Mutating a nanobody against a Bradyrhizobium protein

The target is a dinitrogenase iron-molybdenum cofactor biosynthesis domain-containing protein from Bradyrhizobium.

Target sequence, possibly a single domain: MKIDSTTFGTITIDGKTYEHDVVVRLSGEIVKRKKKLSKKLHGTSHVLSEDEARFLFERGCDQVVIGSGQMGNVHLSPEAEAYFERKGCEVLLKPTPEAIQMFNRSRARRIGLFHVTC

Starting nanobody, numbered sequentially along the chain: QVQLQESGGGSVQAGGSLTLSCAASGYTNGPYVDGWFRQAPGKENEGVAAILNDLGLPTYADSVKGRFTISRDNAKDTVYLRMNSLKPEDTAIYYCASTFLNSRSGKYTLYWGQGTQVTVSS

A model of the two together, with the target as the first chain:
């Protein structure tokens, strides 16, 4: 599976273009990001909540790659950071154009979260 | 404090060109990302272009790809948006934006300019 490209508002994965934020599961399944889990607690999807971190995490995950948007403005709340630490899951957080390159090159058992609108 | 100031807006006929500039000051470390956003009347703010300064890697909205070019002159602390083949639907207030690392908090902060009007008539 390969993340092909991103534009403002889009990400293309295995030749299919998504017009929203996505999660790439360990299996390679593509699902829609559950932004409300962060918006409910923090008032914005740019601060990733613990609840959203719990949604993202999968047993056996070594690494979560987070595309923080084209402007690089998504970050983890302290609670989300602590959650991944407790799970032994390494967080790699970069602006989305760079994060997709990291995801493609990684050999770890990884999941992805890609913010594409900012 | 970081300050961003746009210039270069104006009126042009469809098919014309404009170049927007955004001068940045008030920082000790350069921006991590520079970008341009726009807001047309009655529309939500939308991203137009961004450039990752470490990589020199630009990203565009599909609606402007092939027509607009973002670039940065590090010596002048200025980011540009060259807009070619302008269409009436490009009419909007254009804002520059820059993301900086706050070394004290370790967080990235997004700063905005005041905006400059671009009007494209048919």
């Amino acid at each position: 599976m390969k993340i092909d490209s991103t534009t403002f508002g889009t990400i293309t994965i295995d030749g299919k273009t998504y017009e929203h934020d996505v999660v790439v599961r360990l299996s390679g399944e593509i699902v829609k990001r559950k932004k409300k889990l962060s918006k409910k607690l923090h008032g914005t999807s740019h601060v990733l909540s613990e609840d959203e971190a719990r949604f993202l995490f999968e047993r056996g995950c070594d690494q979560v790659v987070i595309g923080s948007g084209q402007m690089g403005n998504v970050h983890l709340s302290p609670e989300a950071e602590a959650y991944f630490e407790r799970k032994g899951c390494e967080v790699l957080l970069k602006p989305t154009p760079e994060a997709i390159q990291m995801f493609n090159r990684s050999r770890a058992r990884r999941i992805g979260l890609f913010h594409v609108t900012c | 404090q970081v300050q961003l100031q746009e210039s270069g807006g104006g009126s042009v006929q469809a098919g014309g060109s404009l170049t927007l500039s955004c001068a940045a000051s008030g920082y000790t470390n350069g921006p991590y990302v520079d970008g341009w956003f726009r807001q047309a009347p009655g529309k939500e703010n939308e991203g137009v272009a961004a450039i990752l300064n470490d990589l020199g890697l630009p990203t565009y909205a599909d609606s402007v790809k092939g027509r607009f070019t973002i670039s940065r002159d590090n010596a002048k602390d200025t980011v540009y948006l060259r807009m070619n083949s302008l269409k009436p639907e490009d009419t909007a207030i254009y804002y520059c934006a820059s993301t900086f690392l706050n070394s004290r908090s370790g967080k990235y902060t997004l700063y905005w300019g005041q905006g400059t009007q671009v009007t494209v008539s048919s």

Every structure and every effect on binding here is a computational prediction, not a measurement.

Is predicted binding preserved, improved or reduced by S98V and T99F in CDR3?

Result: Greatly reduced. In the starting design, S98 grazes the target's M71 and T99 hydrogen bonds to the M71 backbone. The variant cannot be placed on the target with confidence. Phenylalanine has no hydroxyl to offer that backbone, which may matter, but either mutation could be responsible.

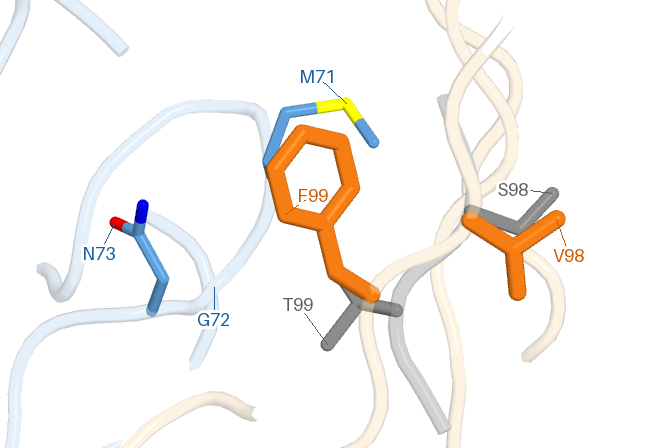
S98V and T99F overlaid on the parent's pose near the target's M71, G72 and N73, with old side chains gray, new ones orange and target residues blue. In every panel, a dashed line is a polar contact in that particular model; only those that persist from model to model count as bonds in the text.

How is the P58T variant, changed in CDR2, predicted to bind compared with the parent?

Result: More tightly. Neither proline nor threonine keeps a steady contact with the target here, so the contacts don't explain the gain. Removing the proline ring may let the neighboring backbone settle differently. This variant becomes the parent.

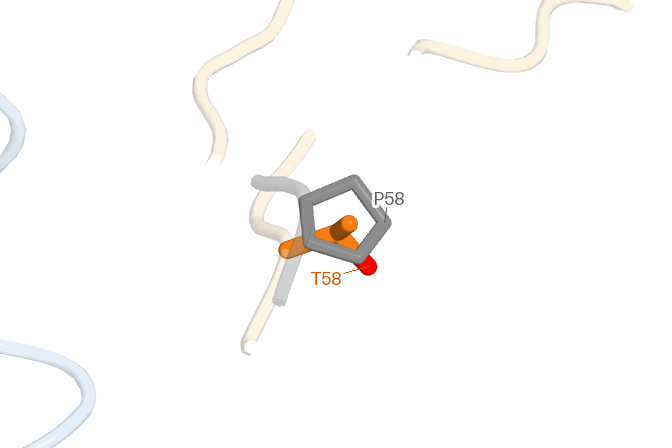
P58T, with no target residue close enough to draw.

Does L52D, in CDR2, make a better or a worse predicted binder?

Result: A much worse one. L52 rests against the target's P95, P97 and E98. Aspartate gives up that nonpolar contact and brings a negative charge close to E98, so repulsion is a likely contributor. The parent keeps its leucine.

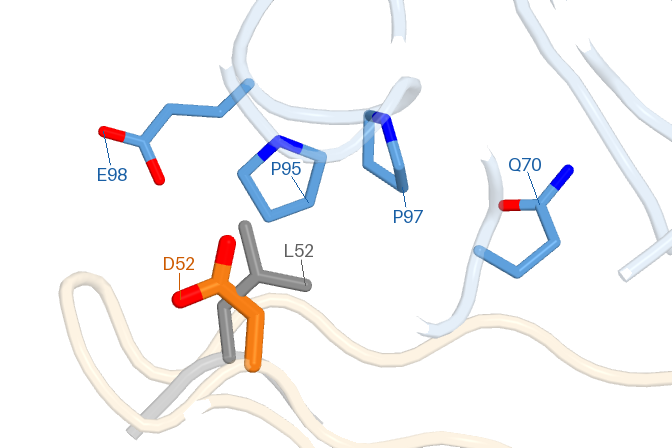
L52D beside the target's Q70, P95, P97 and E98.

Are Y32W in CDR1 and K107M in CDR3 expected to give the target a stronger partner?

Result: No, a far weaker one. The binder's Y32 lies against the target's P95, a favorable pairing of an aromatic ring with proline, and tryptophan loses that contact. Position 107 has no steady contact before or after. The larger ring may fit poorly, though it is not tested alone. Both mutations are dropped.

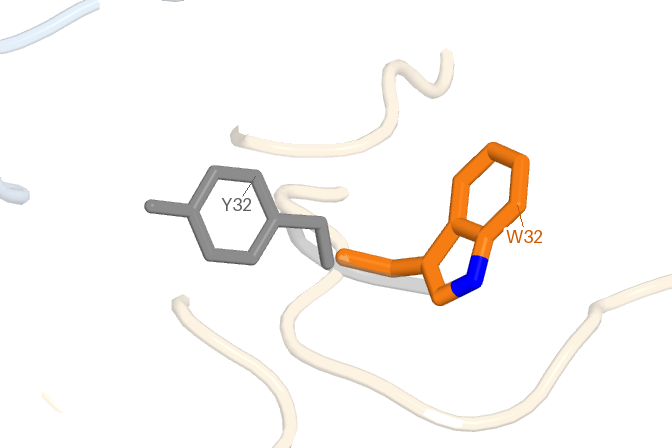
Y32W, with the parent laid onto the variant's pose and no target residue close enough to draw.

What happens to predicted binding with L55F and L57V in CDR2, plus L110P in CDR3?

Result: It falls sharply. In the parent, L55 touches the target's E98, L57 touches P97 and E98, and L110 touches M71. None of the replacements holds a steady contact. The binder shifts, also separating its Y32 from P95 and its L52 from P97. The damage is too widespread to assign to one mutation, and the parent stands.

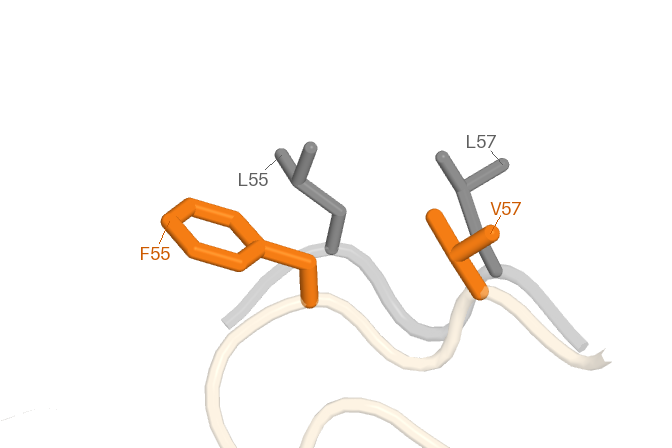
L55F and L57V, with the parent laid onto the variant's pose and no target residue close enough to draw.

How does the L52T variant compare with the parent in modelled binding?

Result: It binds much more weakly, and its position on the target is uncertain. Threonine is shorter and more polar than leucine, and in this parent it may not make up for leucine's contact with the target's P95, P97 and E98. The parent is unchanged.

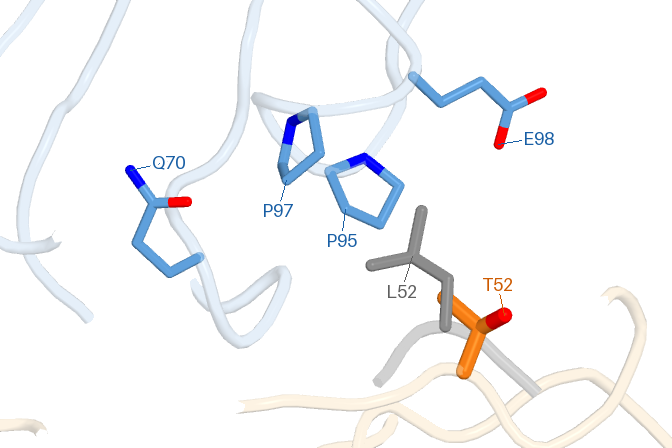
L52T overlaid on the parent's pose, near the target's Q70, P95, P97 and E98.

Is the nanobody predicted to be better or worse with T99F and K107Q?

Result: Far worse. F99 reaches the target's G72 but loses threonine's hydrogen bond to the M71 backbone, and the binder's L110 comes away from M71 too. Neither residue at 107 makes steady contact. Both variants carrying T99F fare badly, which suggests the hydrogen bond matters, although each has a second mutation. The pair is discarded.

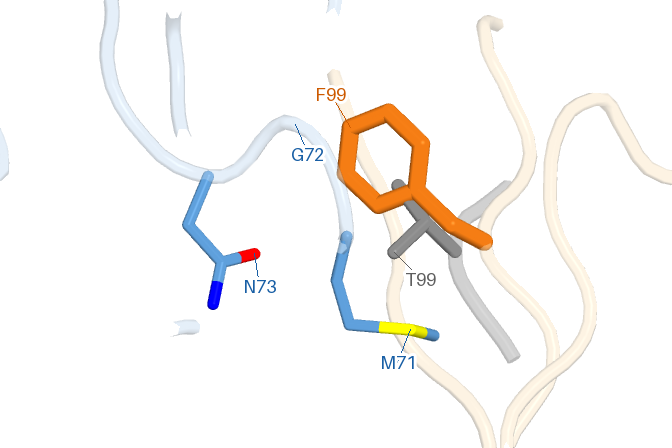
T99F beside the target's M71, G72 and N73.

Do V33G in CDR1, with L57H and T59Y in CDR2, make a stronger predicted partner?

Result: No, a much weaker one. Without valine's side chain, position 33 only brushes the target's M71. H57 loses leucine's hold on P97 and E98. Y59 still touches the target's T6, Q70 and P97, but gives up threonine's contact with F8 and its hydrogen bond to the T6 backbone. The binder's L52 also leaves P95, and L55 leaves E98. Any of these losses could contribute, and no mutation is kept.

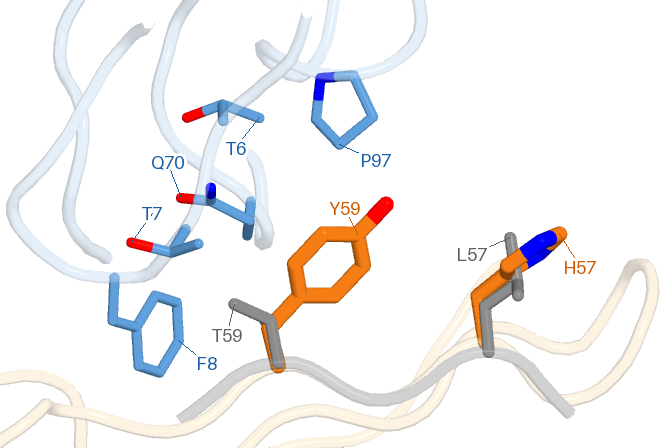
L57H and T59Y near the target's T6, T7, F8, Q70 and P97, with the parent laid onto the variant's pose.

Does predicted binding hold, rise or fall with V33A, D54E and K107I, one in each CDR?

Result: It falls. A33 still touches the target's M71, position 54 stays without a steady contact, and I107 gains one with H75. In the framework, the binder's D62 picks up the target's T7 while F37 loses C118. These mixed changes offer no clear explanation, and the parent stays.

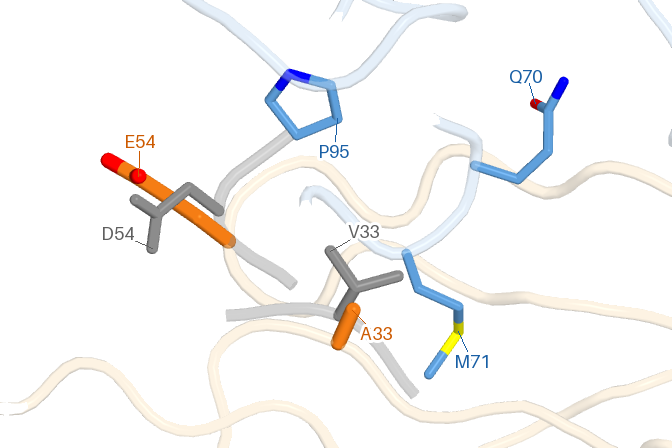
V33A and D54E, with the target's Q70, M71 and P95.

How tightly is the variant with Y32F, V33T and G35A, all in CDR1, expected to bind?

Result: Far more weakly than the parent. F32 keeps the contact with the target's P95, T33 keeps M71, and A35 meets M71 more fully than glycine does. The contacts don't account for the drop, though a polar threonine may suit methionine less well than valine. The variant is set aside.

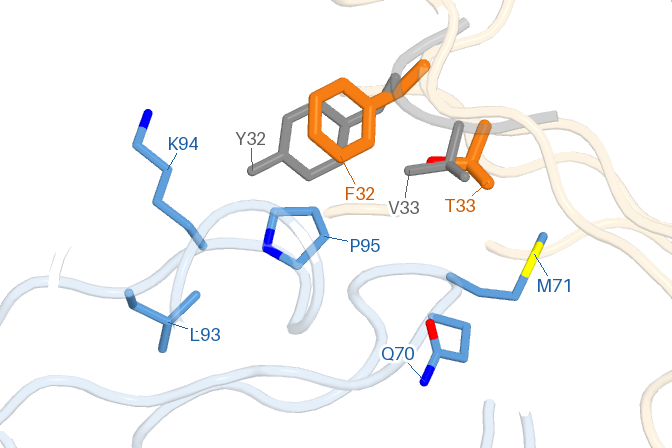
Y32F and V33T, with the target's Q70, M71, L93, K94 and P95.

Do D34T in CDR1, with K107I and Y108P in CDR3, make a better or a worse predicted binder?

Result: A better one. I107 settles against the target's H75, and P108 meets N73 and H75, where tyrosine only skims G72. Position 34 remains marginal to M71, and the binder's L110 loses its hold on that residue. Compact nonpolar side chains seem to suit this target loop, but no mutation earns sole credit, and K107I also appears in an earlier losing variant. All three join the parent.

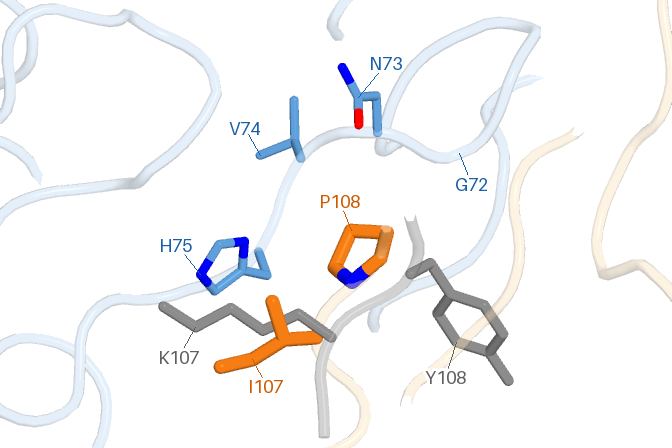
K107I and Y108P beside the target's G72, N73, V74 and H75.

Is the target predicted to gain a stronger partner from V33A and L57I?

Result: No, an equivalent one. A33 keeps the target's M71 but loses P95, while I57 keeps P97 and E98 but loses Q101. The binder's T59 leaves the target's F8, but Y60 gains a backbone hydrogen bond to F8 and D62 touches T7. Gains and losses may cancel, and the parent is retained.

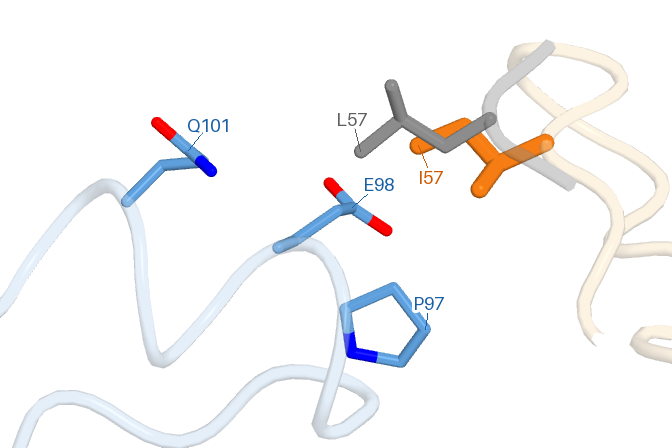
L57I beside the target's P97, E98 and Q101.

Is modelled binding preserved, improved or reduced by L52T together with L110M?

Result: Improved. Where L52 touches the target's P95 and P97, T52 touches P95 and hydrogen bonds to E98. The longer, flexible M110 reaches M71, which leucine now only grazes. The binder also gains a salt bridge from D54 to the target's K94, a hydrogen bond from the L55 backbone to E98, and a backbone pairing of Y60 with F8.

L52T alone is very unfavorable in the earlier parent, so its effect appears to depend on M110, the mutations adopted since, or both. The pair is carried forward.

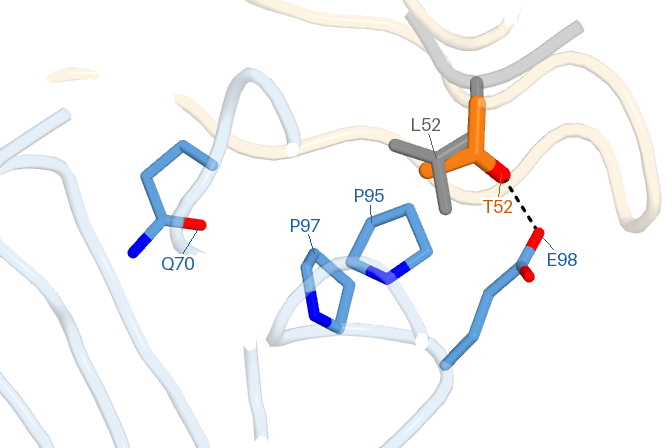
L52T, with the target's Q70, P95, P97 and E98.

How is the G56I variant, changed in CDR2, predicted to bind relative to the parent?

Result: Much more weakly. G56 is just within reach of the target's E98, and isoleucine makes no steady contact. The binder's T99 gains contact with M71, but Y32 loses G72 and P95, and T52 loses P95. Glycine allows backbone angles that isoleucine resists, so the loop may need it to hold its shape. Glycine stays.

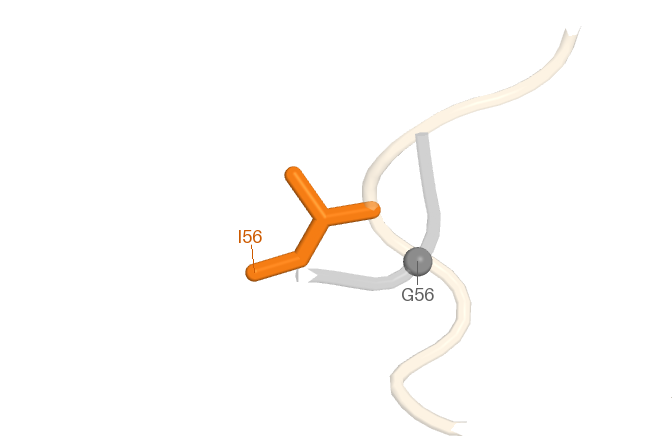
G56I, with no target residue close enough to draw.

Do G35K in CDR1 and L57R in CDR2 leave the predicted binder better or worse?

Result: Much worse, with no reliable placement on the target. G35 sits at the edge of the target's M71, where a long, charged lysine may not fit. Arginine could in principle pair with E98, but it replaces a leucine that rests on P97, E98 and Q101. Either could be the cause, and neither is kept.

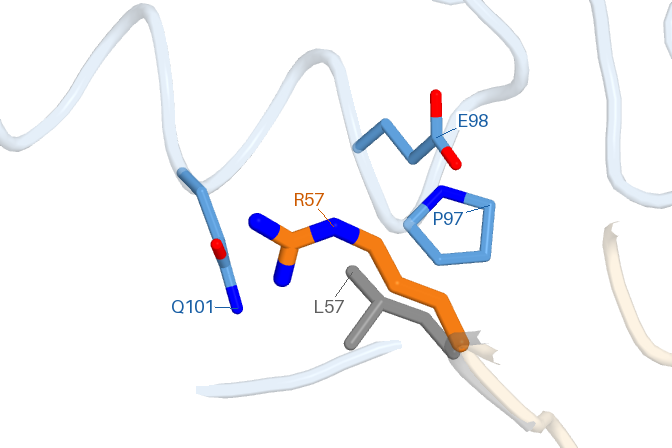
L57R overlaid on the parent's pose, near the target's P97, E98 and Q101.

Does D54E give the target a stronger predicted partner than the parent?

Result: No, an equivalent one. Both acids form the salt bridge with the target's K94, and both sit near the like-charged E98. The extra methylene seems to change little, and the parent keeps D54.

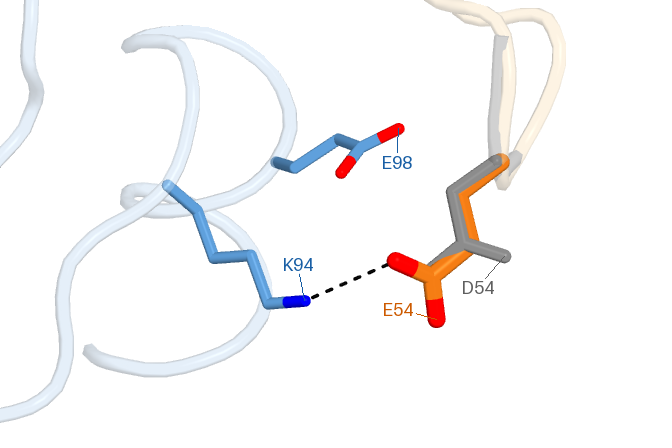
D54E with the target's K94 and E98.

The best design overall carries D34T, L52T, P58T, K107I, Y108P and L110M. It is predicted to bind far better than the starting nanobody, and its interface is modelled with confidence.

Final sequence: QVQLQESGGGSVQAGGSLTLSCAASGYTNGPYVTGWFRQAPGKENEGVAAITNDLGLTTYADSVKGRFTISRDNAKDTVYLRMNSLKPEDTAIYYCASTFLNSRSGIPTMYWGQGTQVTVSS

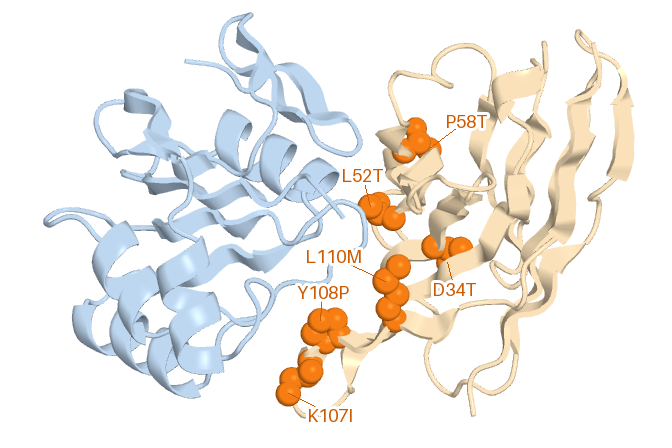
The final complex, with the target pale blue, the binder pale orange and side chains that differ from the start as orange spheres.

The predictions favor a binder that surrounds the target's M71 with nonpolar side chains, here V33, F37 and M110, while T99 hydrogen bonds to its backbone. Nearby, the target's N73 and H75 accept the compact I107 and P108. The target's F8 is met by the binder's F37, A50 and T59 and by the backbone of Y60, with T59 also hydrogen bonding to the target's Q70.

Along the target's P95, P97 and E98, the predictions favor tyrosine at binder position 32, leucine at 55, and leucine or possibly isoleucine at 57. Either acid at 54 can pair with the target's K94. Threonine at 52 can hydrogen bond to E98, but is favored only alongside the other final mutations. Away from direct contact, threonine is preferred to proline at 58.

The clearest things to avoid are aspartate at 52 and isoleucine in place of G56. Tryptophan at 32, lysine at 35, histidine or arginine at 57 and phenylalanine at 99 also look unfavorable, though each is seen only with other mutations.